# Fitting a minibinder around a tryptophan of a putative phosphatase

A helical tryptophan, with a phenylalanine beside it, marked the binding site on the target, putative phosphoserine phosphatase 2 from Hydrogenobacter thermophilus. The starting design was a 63-residue minibinder. All structures and effects on binding described here were computed, and none was measured.

Target sequence: MKRLYLVRHAQSEYNEKGIFQGRLDSDLTPLGFVQARLLAREFLKKKVDIIYSSPQRRAYKTALTISDMLGTQLVVDERLREMSFGEYEGKHFWSMLEAHKDVFLNWLSNPVKHPLPTQESMEEFEKRVRSFLEDVKSSHYQNMLIVAHGGTLHAIVCLLTGIGLENLWNIHMDNAGITEIHMEGEKSTLVYLNKLCHTRQLT

Starting binder sequence: MKELRSEDYKDYRIRIFDYDDKEYKVSLSDKETDEIVLSLPISKDISIDKIFSKVKTLISNFI

A model of the two together, with the target as the first chain:
Amino acid sequence: MKRLYLVRHAQSEYNEKGIFQGRLDSDLTPLGFVQARLLAREFLKKKVDIIYSSPQRRAYKTALTISDMLGTQLVVDERLREMSFGEYEGKHFWSMLEAHKDVFLNWLSNPVKHPLPTQESMEEFEKRVRSFLEDVKSSHYQNMLIVAHGGTLHAIVCLLTGIGLENLWNIHMDNAGITEIHMEGEKSTLVYLNKLCHTRQLT
Amino acid sequence: MKELRSEDYKDYRIRIFDYDDKEYKVSLSDKETDEIVLSLPISKDISIDKIFSKVKTLISNFI
Repeated sequence: MKRLYLVRHAQSEYNEKGIFQGRLDSDLTPLGFVQARLLAREFLKKKVDIIYSSPQRRAYKTALTISDMLGTQLVVDERLREMSFGEYEGKHFWSMLEAHKDVFLNWLSNPVKHPLPTQESMEEFEKRVRSFLEDVKSSHYQNMLIVAHGGTLHAIVCLLTGIGLENLWNIHMDNAGITEIHMEGEKSTLVYLNKLCHTRQLT
Repeated sequence: MKELRSEDYKDYRIRIFDYDDKEYKVSLSDKETDEIVLSLPISKDISIDKIFSKVKTLISNFI
């Protein structure tokens, strides 16, 4: 049986500013660094054989904080990057929603049927996520931690549980939220989604 | 406009107004400053509960 821990990166500067990120790069906030340290303390209690990270700074710095505390190997994988949102990246999210209401509401309801103009195609996005998951399935590692982004991690859940990418935005993960999936043969079980108890100290 | 429902979520206050016979007006403001960051009409074909769910999803996933 394989254990897959999915972690959405800690709070970034663009999360705090309400900026639509995608492939744009921003650093962790001071709160984000605290979240990353609390994540690392939580994973001291778990068996983690390897850490995979998106190359984007917000995910990499979250993963590095965990890797440093655990002493666990960290591998950067380009397939874990966030979905590209094309020309919408860098814009203030609420202003963009107000200006393009129907486009975004349709996208939120079914991003397969209603992709954003200029985004990374759903076919290309699915292909790279599935490619990563095939390597996870064939890996000799049993307990793997994946640090990435909302879109990419939601896709992992959708593909492993079989609910399909039309449900990409019907899943919720907070910054530093932990999701656990167990993989056994062709069966995947979502054990918990968006666990936050490790961050309660911040309130 | 008549306010039908209000709920605070994270750093935001979500309010729904009865705008006309076909639409609600949805307002989102910063909880501390009262600055309105979103104001848009939404069809009454979408229930108030579903509107709150959609706005909360946007806040949690993209902010």

Each step made substitutions in the working design, the best binder up to that point.

## Step 1: V37Y

Given V37Y, the model expected essentially unaltered binding. On binder strand 4, valine and tyrosine both lay against the target's tryptophan, W94. Binder Y12 also reached W94, but binder K54 lost its hydrogen bond to target S109. The ring offered no evident net benefit and was set aside.

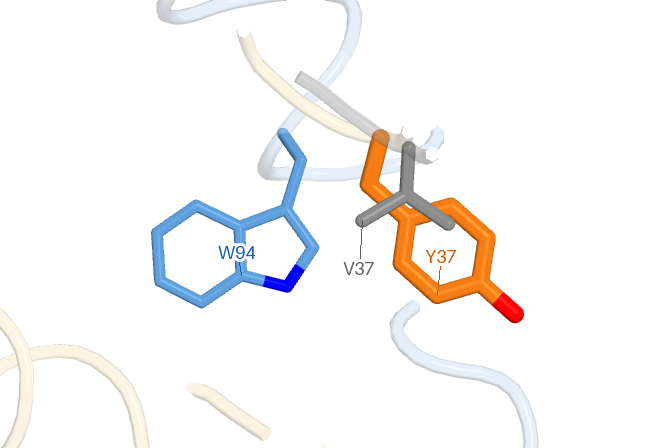
V37Y beside target W94, with the old side chain in gray, the new one in orange and the target in blue. Only one of the repeated predictions is pictured each time, with dashes for its possible hydrogen bonds; the description keeps to bonds found in a majority of the models.

## Step 2: K54L

With K54L, predicted affinity rose slightly. In the binder helix, lysine had hydrogen-bonded to target S109, whereas leucine rested against target L108. Pairing two nonpolar side chains may have been worth more than that bond. The working design took up L54.

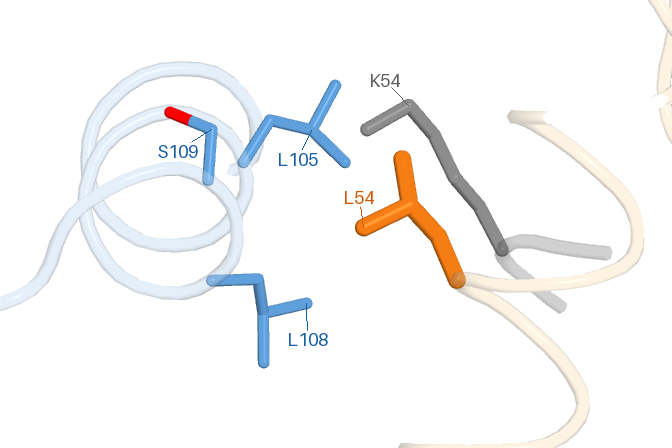
K54L with target L105, L108 and S109.

## Step 3: I63V

Following I63V, the modelled complex was about equally stable. The binder's last residue stayed against target F93 and W94 but no longer reached G18, suggesting that this contact mattered little. I63 stayed.

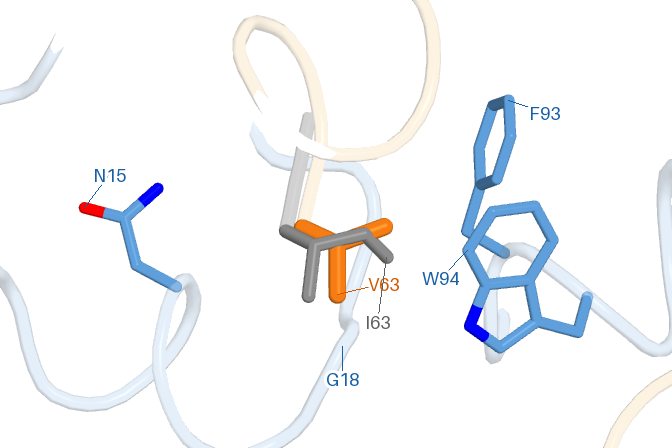
I63V with target N15, G18, F93 and W94.

## Step 4: V37Y, L58A and I63Q

Given V37Y, L58A and I63Q, the model expected slightly improved binding. Binder Y37 remained on target W94. In the helix, A58 kept the leucine's contacts with target F93 and W94 but lost L108. Binder Q63 left target G18 and F93 and hydrogen-bonded to W94. Since V37Y alone had been neutral, the smaller residue at 58 or the new bond seemed the likelier cause. All three were kept.

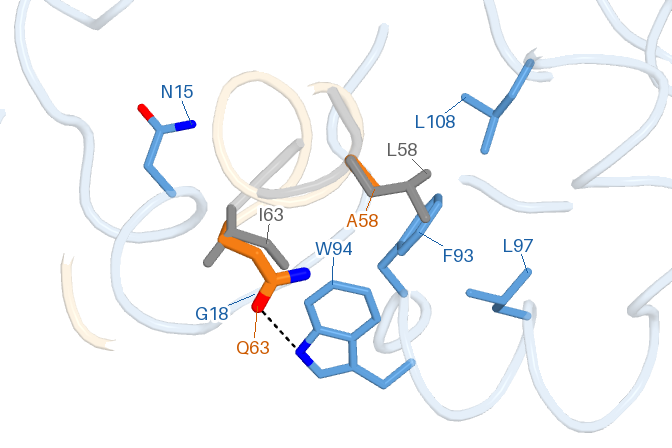
I63Q and L58A with target G18, F93, W94 and L108.

## Step 5: S53L, A58V and S60Y

With S53L, A58V and S60Y, all in the helix, computed affinity fell. Binder L53 found target L108, and V58 traded target W94 for F104. Binder Y60 kept the serine's backbone bond to target R8 and added hydrogen bonds to H154 and the M173 backbone. However, the binder shifted, and its P41 lost a backbone hydrogen bond to target K101. That displacement may have outweighed the gains, and the set was dropped.

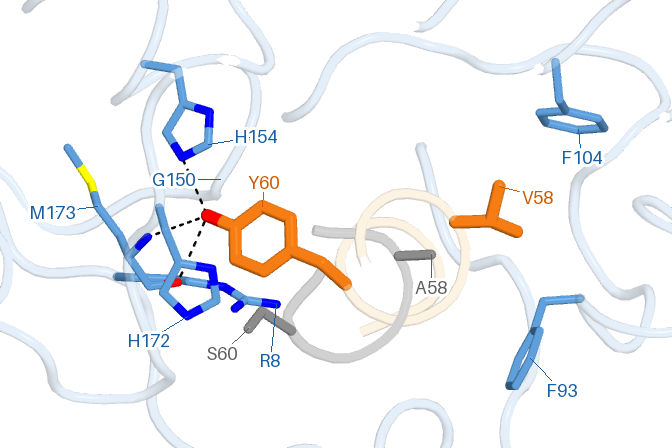
S60Y and A58V with target R8, F93, F104, H154 and M173.

## Step 6: Y9F, L28V, N61I and F62A

Following Y9F, L28V, N61I and F62A, the complex was predicted to be more stable. In the binder helix, N61 had only grazed the target, while I61 settled against its F93, W107 and W169. Binder F62 had occupied that aromatic cluster; A62 touched just F93 and W94. Position 61 apparently took over as the hydrophobic anchor, though its effect was not isolated. On the strands, position 9 still lacked a steady contact and V28 stayed on target W94. All four were carried forward.

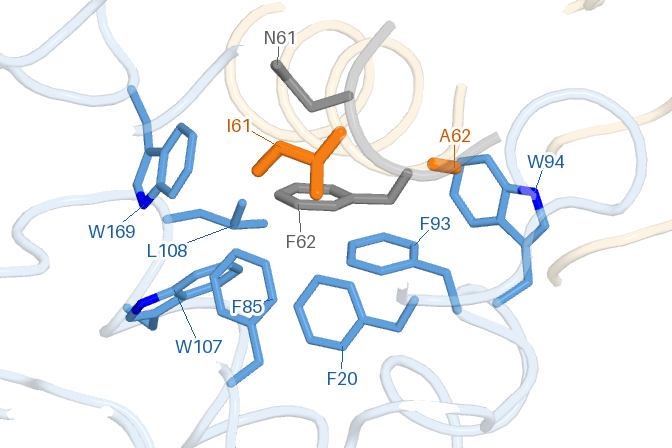
F62A and N61I with target F20, F93, W94, W107 and W169.

## Step 7: S60Y

Given S60Y alone, the model expected slightly improved binding. Tyrosine lay against target H172 without the serine's hydrogen bond. Binder A58 reached target L108, while binder K10 lost its salt bridge to target D174. These mixed changes did not clearly explain the gain. Y60 joined the working design.

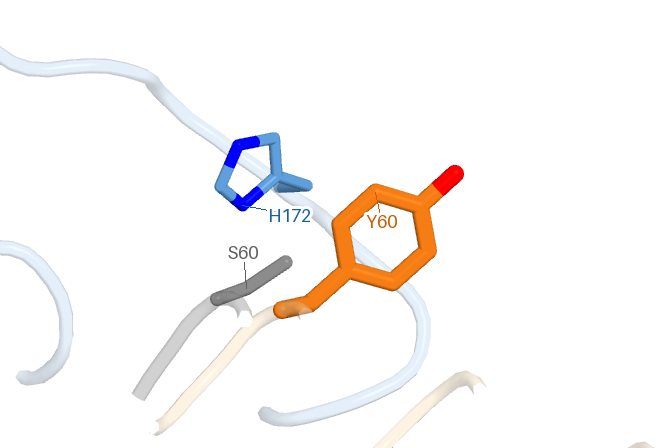
S60Y beside target H172.

## Step 8: Y37I, S39H and K50N

With Y37I, S39H and K50N, predicted affinity rose. Little changed locally: binder I37 still met target W94, H39 brushed target E98 as serine had, and N50 lost the lysine's faint contact with target S109. The benefit may have been indirect, as binder K10 regained its salt bridge, I42 met target L105, and Y60 hydrogen-bonded to target H154. All three were kept.

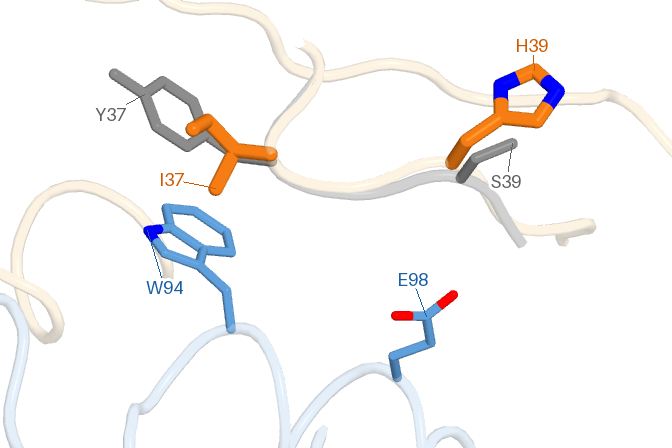
Y37I and S39H with target W94 and E98.

## Step 9: F9Y, T57S and Y60N

Following F9Y, T57S and Y60N, the modelled complex was about as stable as before. Binder Y9 made no lasting contact. In the helix, S57 exchanged packing against target L108 and W169 for a hydrogen bond to the W169 backbone, while N60 kept target H172 but lost H154 and M173. Gains and losses may have cancelled, and the working design stood.

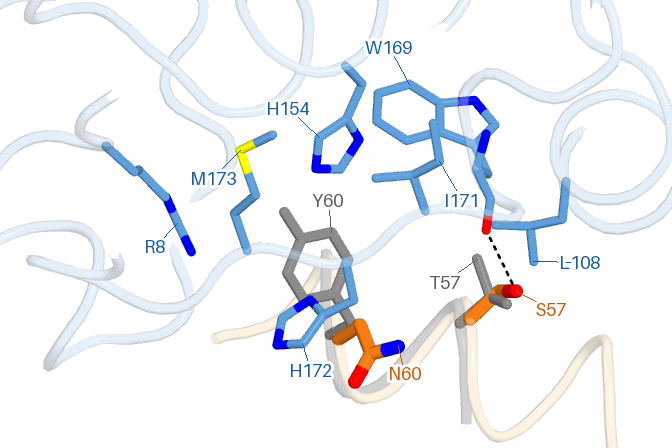
Y60N and T57S with target L108, H154, W169, H172 and M173.

## Step 10: L38Y, T57M and Y60L

Given L38Y, T57M and Y60L, the model expected greatly diminished binding. On strand 4, Y38 hydrogen-bonded to target W94 and E98 but lost the leucine's contact with L97. Binder M57 kept the threonine's partners, and L60 retained only target H172. The binder moved, separating its I37 from target W94 and its L40 and P41 from target K101. Extra bulk at 38 could have unseated the strand, though no single cause was isolated. None was kept.

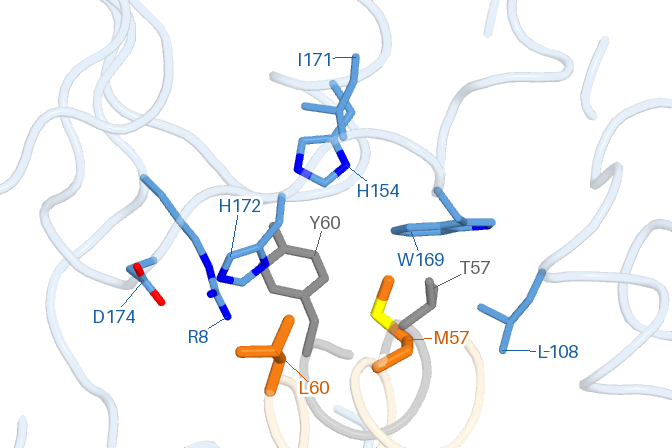
Y60L and T57M with target L108, H154, W169 and H172.

## Step 11: I37A and A58W

With I37A and A58W, computed affinity fell. Binder A37 still touched target W94, and W58 spread beyond target F93 and W94 to M96, L97, F104, W107 and L108. Meanwhile, binder L38, I42 and L54 lost target L97, L105 and S109, respectively. The large ring plausibly made room at its neighbours' expense. Both were discarded.

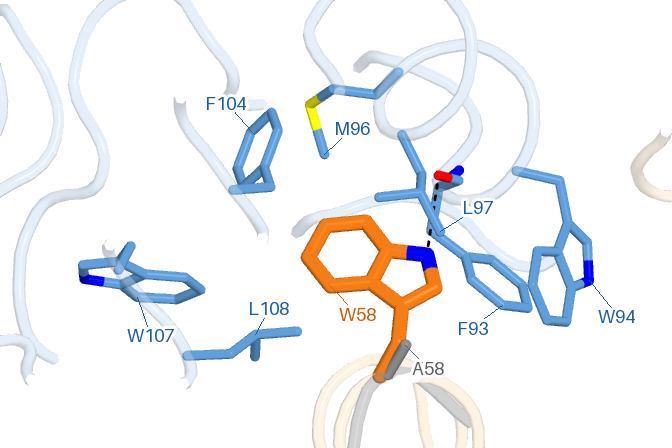
A58W with target F93, W94, M96, L97, F104, W107 and L108.

## Step 12: N50K, T57G and Y60G

Following N50K, T57G and Y60G, predicted stability was about the same. Binder K50 gained a hydrogen bond to target S109, while the glycines gave up most contact with target L108, W169, H154 and M173. Binder F9 and K10 settled against target H172, perhaps compensating. The side chains at 57 and 60 thus appeared dispensable in this combination. The working design was unchanged.

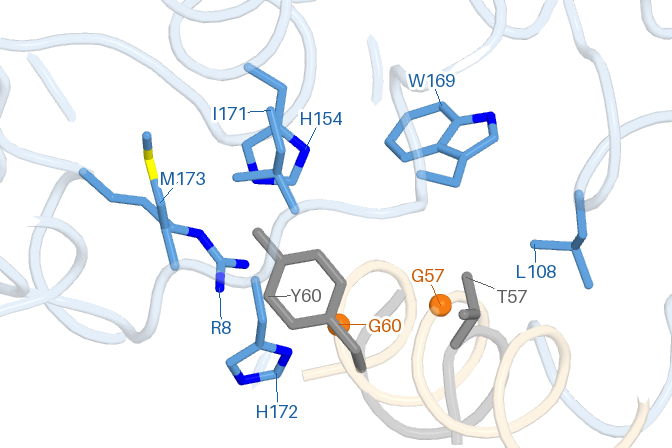
Y60G and T57G with target L108, H154, W169, H172 and M173.

## Step 13: I61Y

Given I61Y, the model expected far weaker binding. Tyrosine met the same target aromatics as isoleucine (F20, F93, W107 and W169) and added L108. However, binder K10 lost its salt bridge, and binder L38 and I42 left target L97 and L105. The cluster probably accommodated a bulky, hydroxyl-tipped ring poorly. I61 stayed.

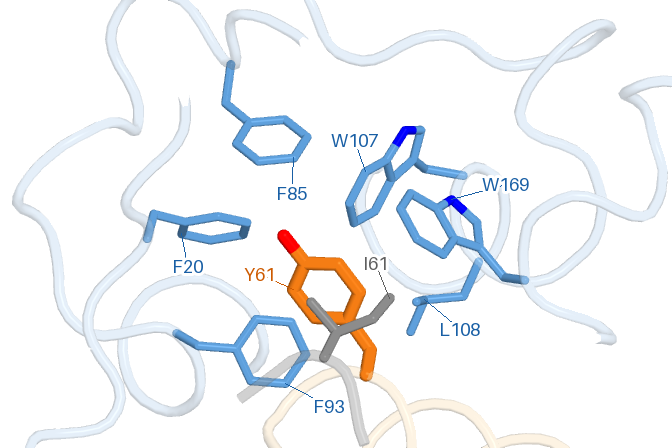
I61Y with target F20, F93, W107, L108 and W169.

## Step 14: V55M and I61L

With V55M and I61L, predicted affinity rose. In the helix, M55 just reached target L105, where valine had made no steady contact. Binder L61 kept target F93, W107 and W169 but lost F20. Leucine's branching may have fitted the cluster better, although the contacts did not settle which substitution helped. Both were kept.

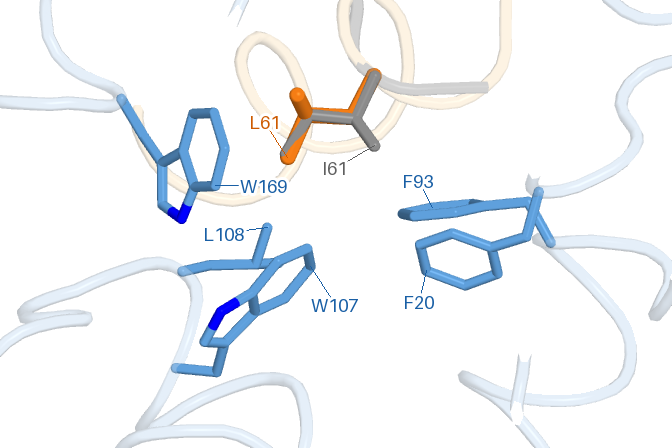
I61L with target F20, F93, W107, L108 and W169.

## Step 15: L40E, A58F and I59F

Following L40E, A58F and I59F, the complex was predicted to be far less stable, and the binder could not be placed reliably. Previously, binder L40 had lain against target L97 and K101, A58 against F93 and W94, and I59 against W94. A charge in a packed position and two added rings may have disrupted the fit, but the new contacts were unknown. The set was dropped.

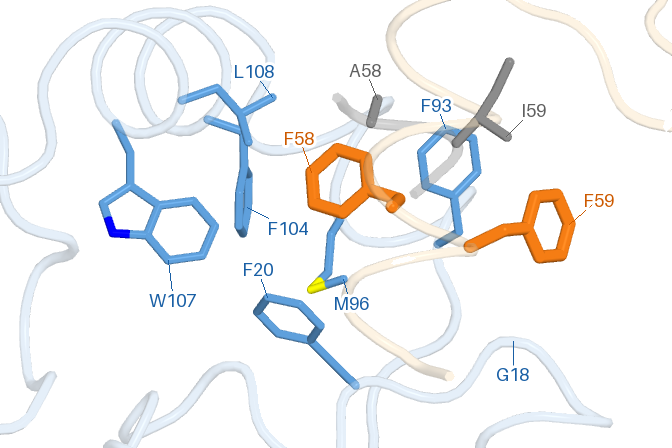
A58F and I59F with target F20, F93, F104, W107 and L108.

## The final design

The design from step 14 was the best overall, with predicted binding far better than at the start. It carried Y9F, L28V, V37I, S39H, K50N, K54L, V55M, L58A, S60Y, N61L, F62A and I63Q, and its interface was modelled with confidence.

Final binder sequence: MKELRSEDFKDYRIRIFDYDDKEYKVSVSDKETDEIILHLPISKDISIDNIFSLMKTAIYLAQ

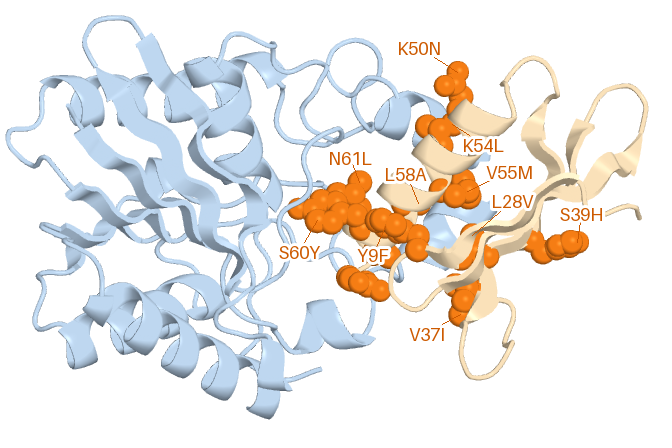
The final complex, with the target in pale blue, the binder in pale orange and side chains that differ from the start as orange spheres.

## What this target wanted from a binder

The predictions favored aliphatic side chains against the target's aromatic ones. Binder I37, L38 and I59 surrounded target W94, binder L61 met target F93, W107 and W169, and alanines at 58 and 62 fitted against target F93 and W94. Nonpolar binder L40, I42 and L54 extended the interface to target L97, L105 and L108.

Polar contacts completed the modelled fit: binder K10 with target D174, the P41 backbone with target K101, and the Q63 backbone with target R8 and N15. Tyrosine at binder position 60 helped modestly but seemed replaceable.

The predictions most clearly disfavored tyrosine at binder position 61. They also went against combinations placing aromatic rings at 38, 58 or 59, one of which included a charge at 40. Added bulk tended to lose when it cost strand 4 its existing contacts.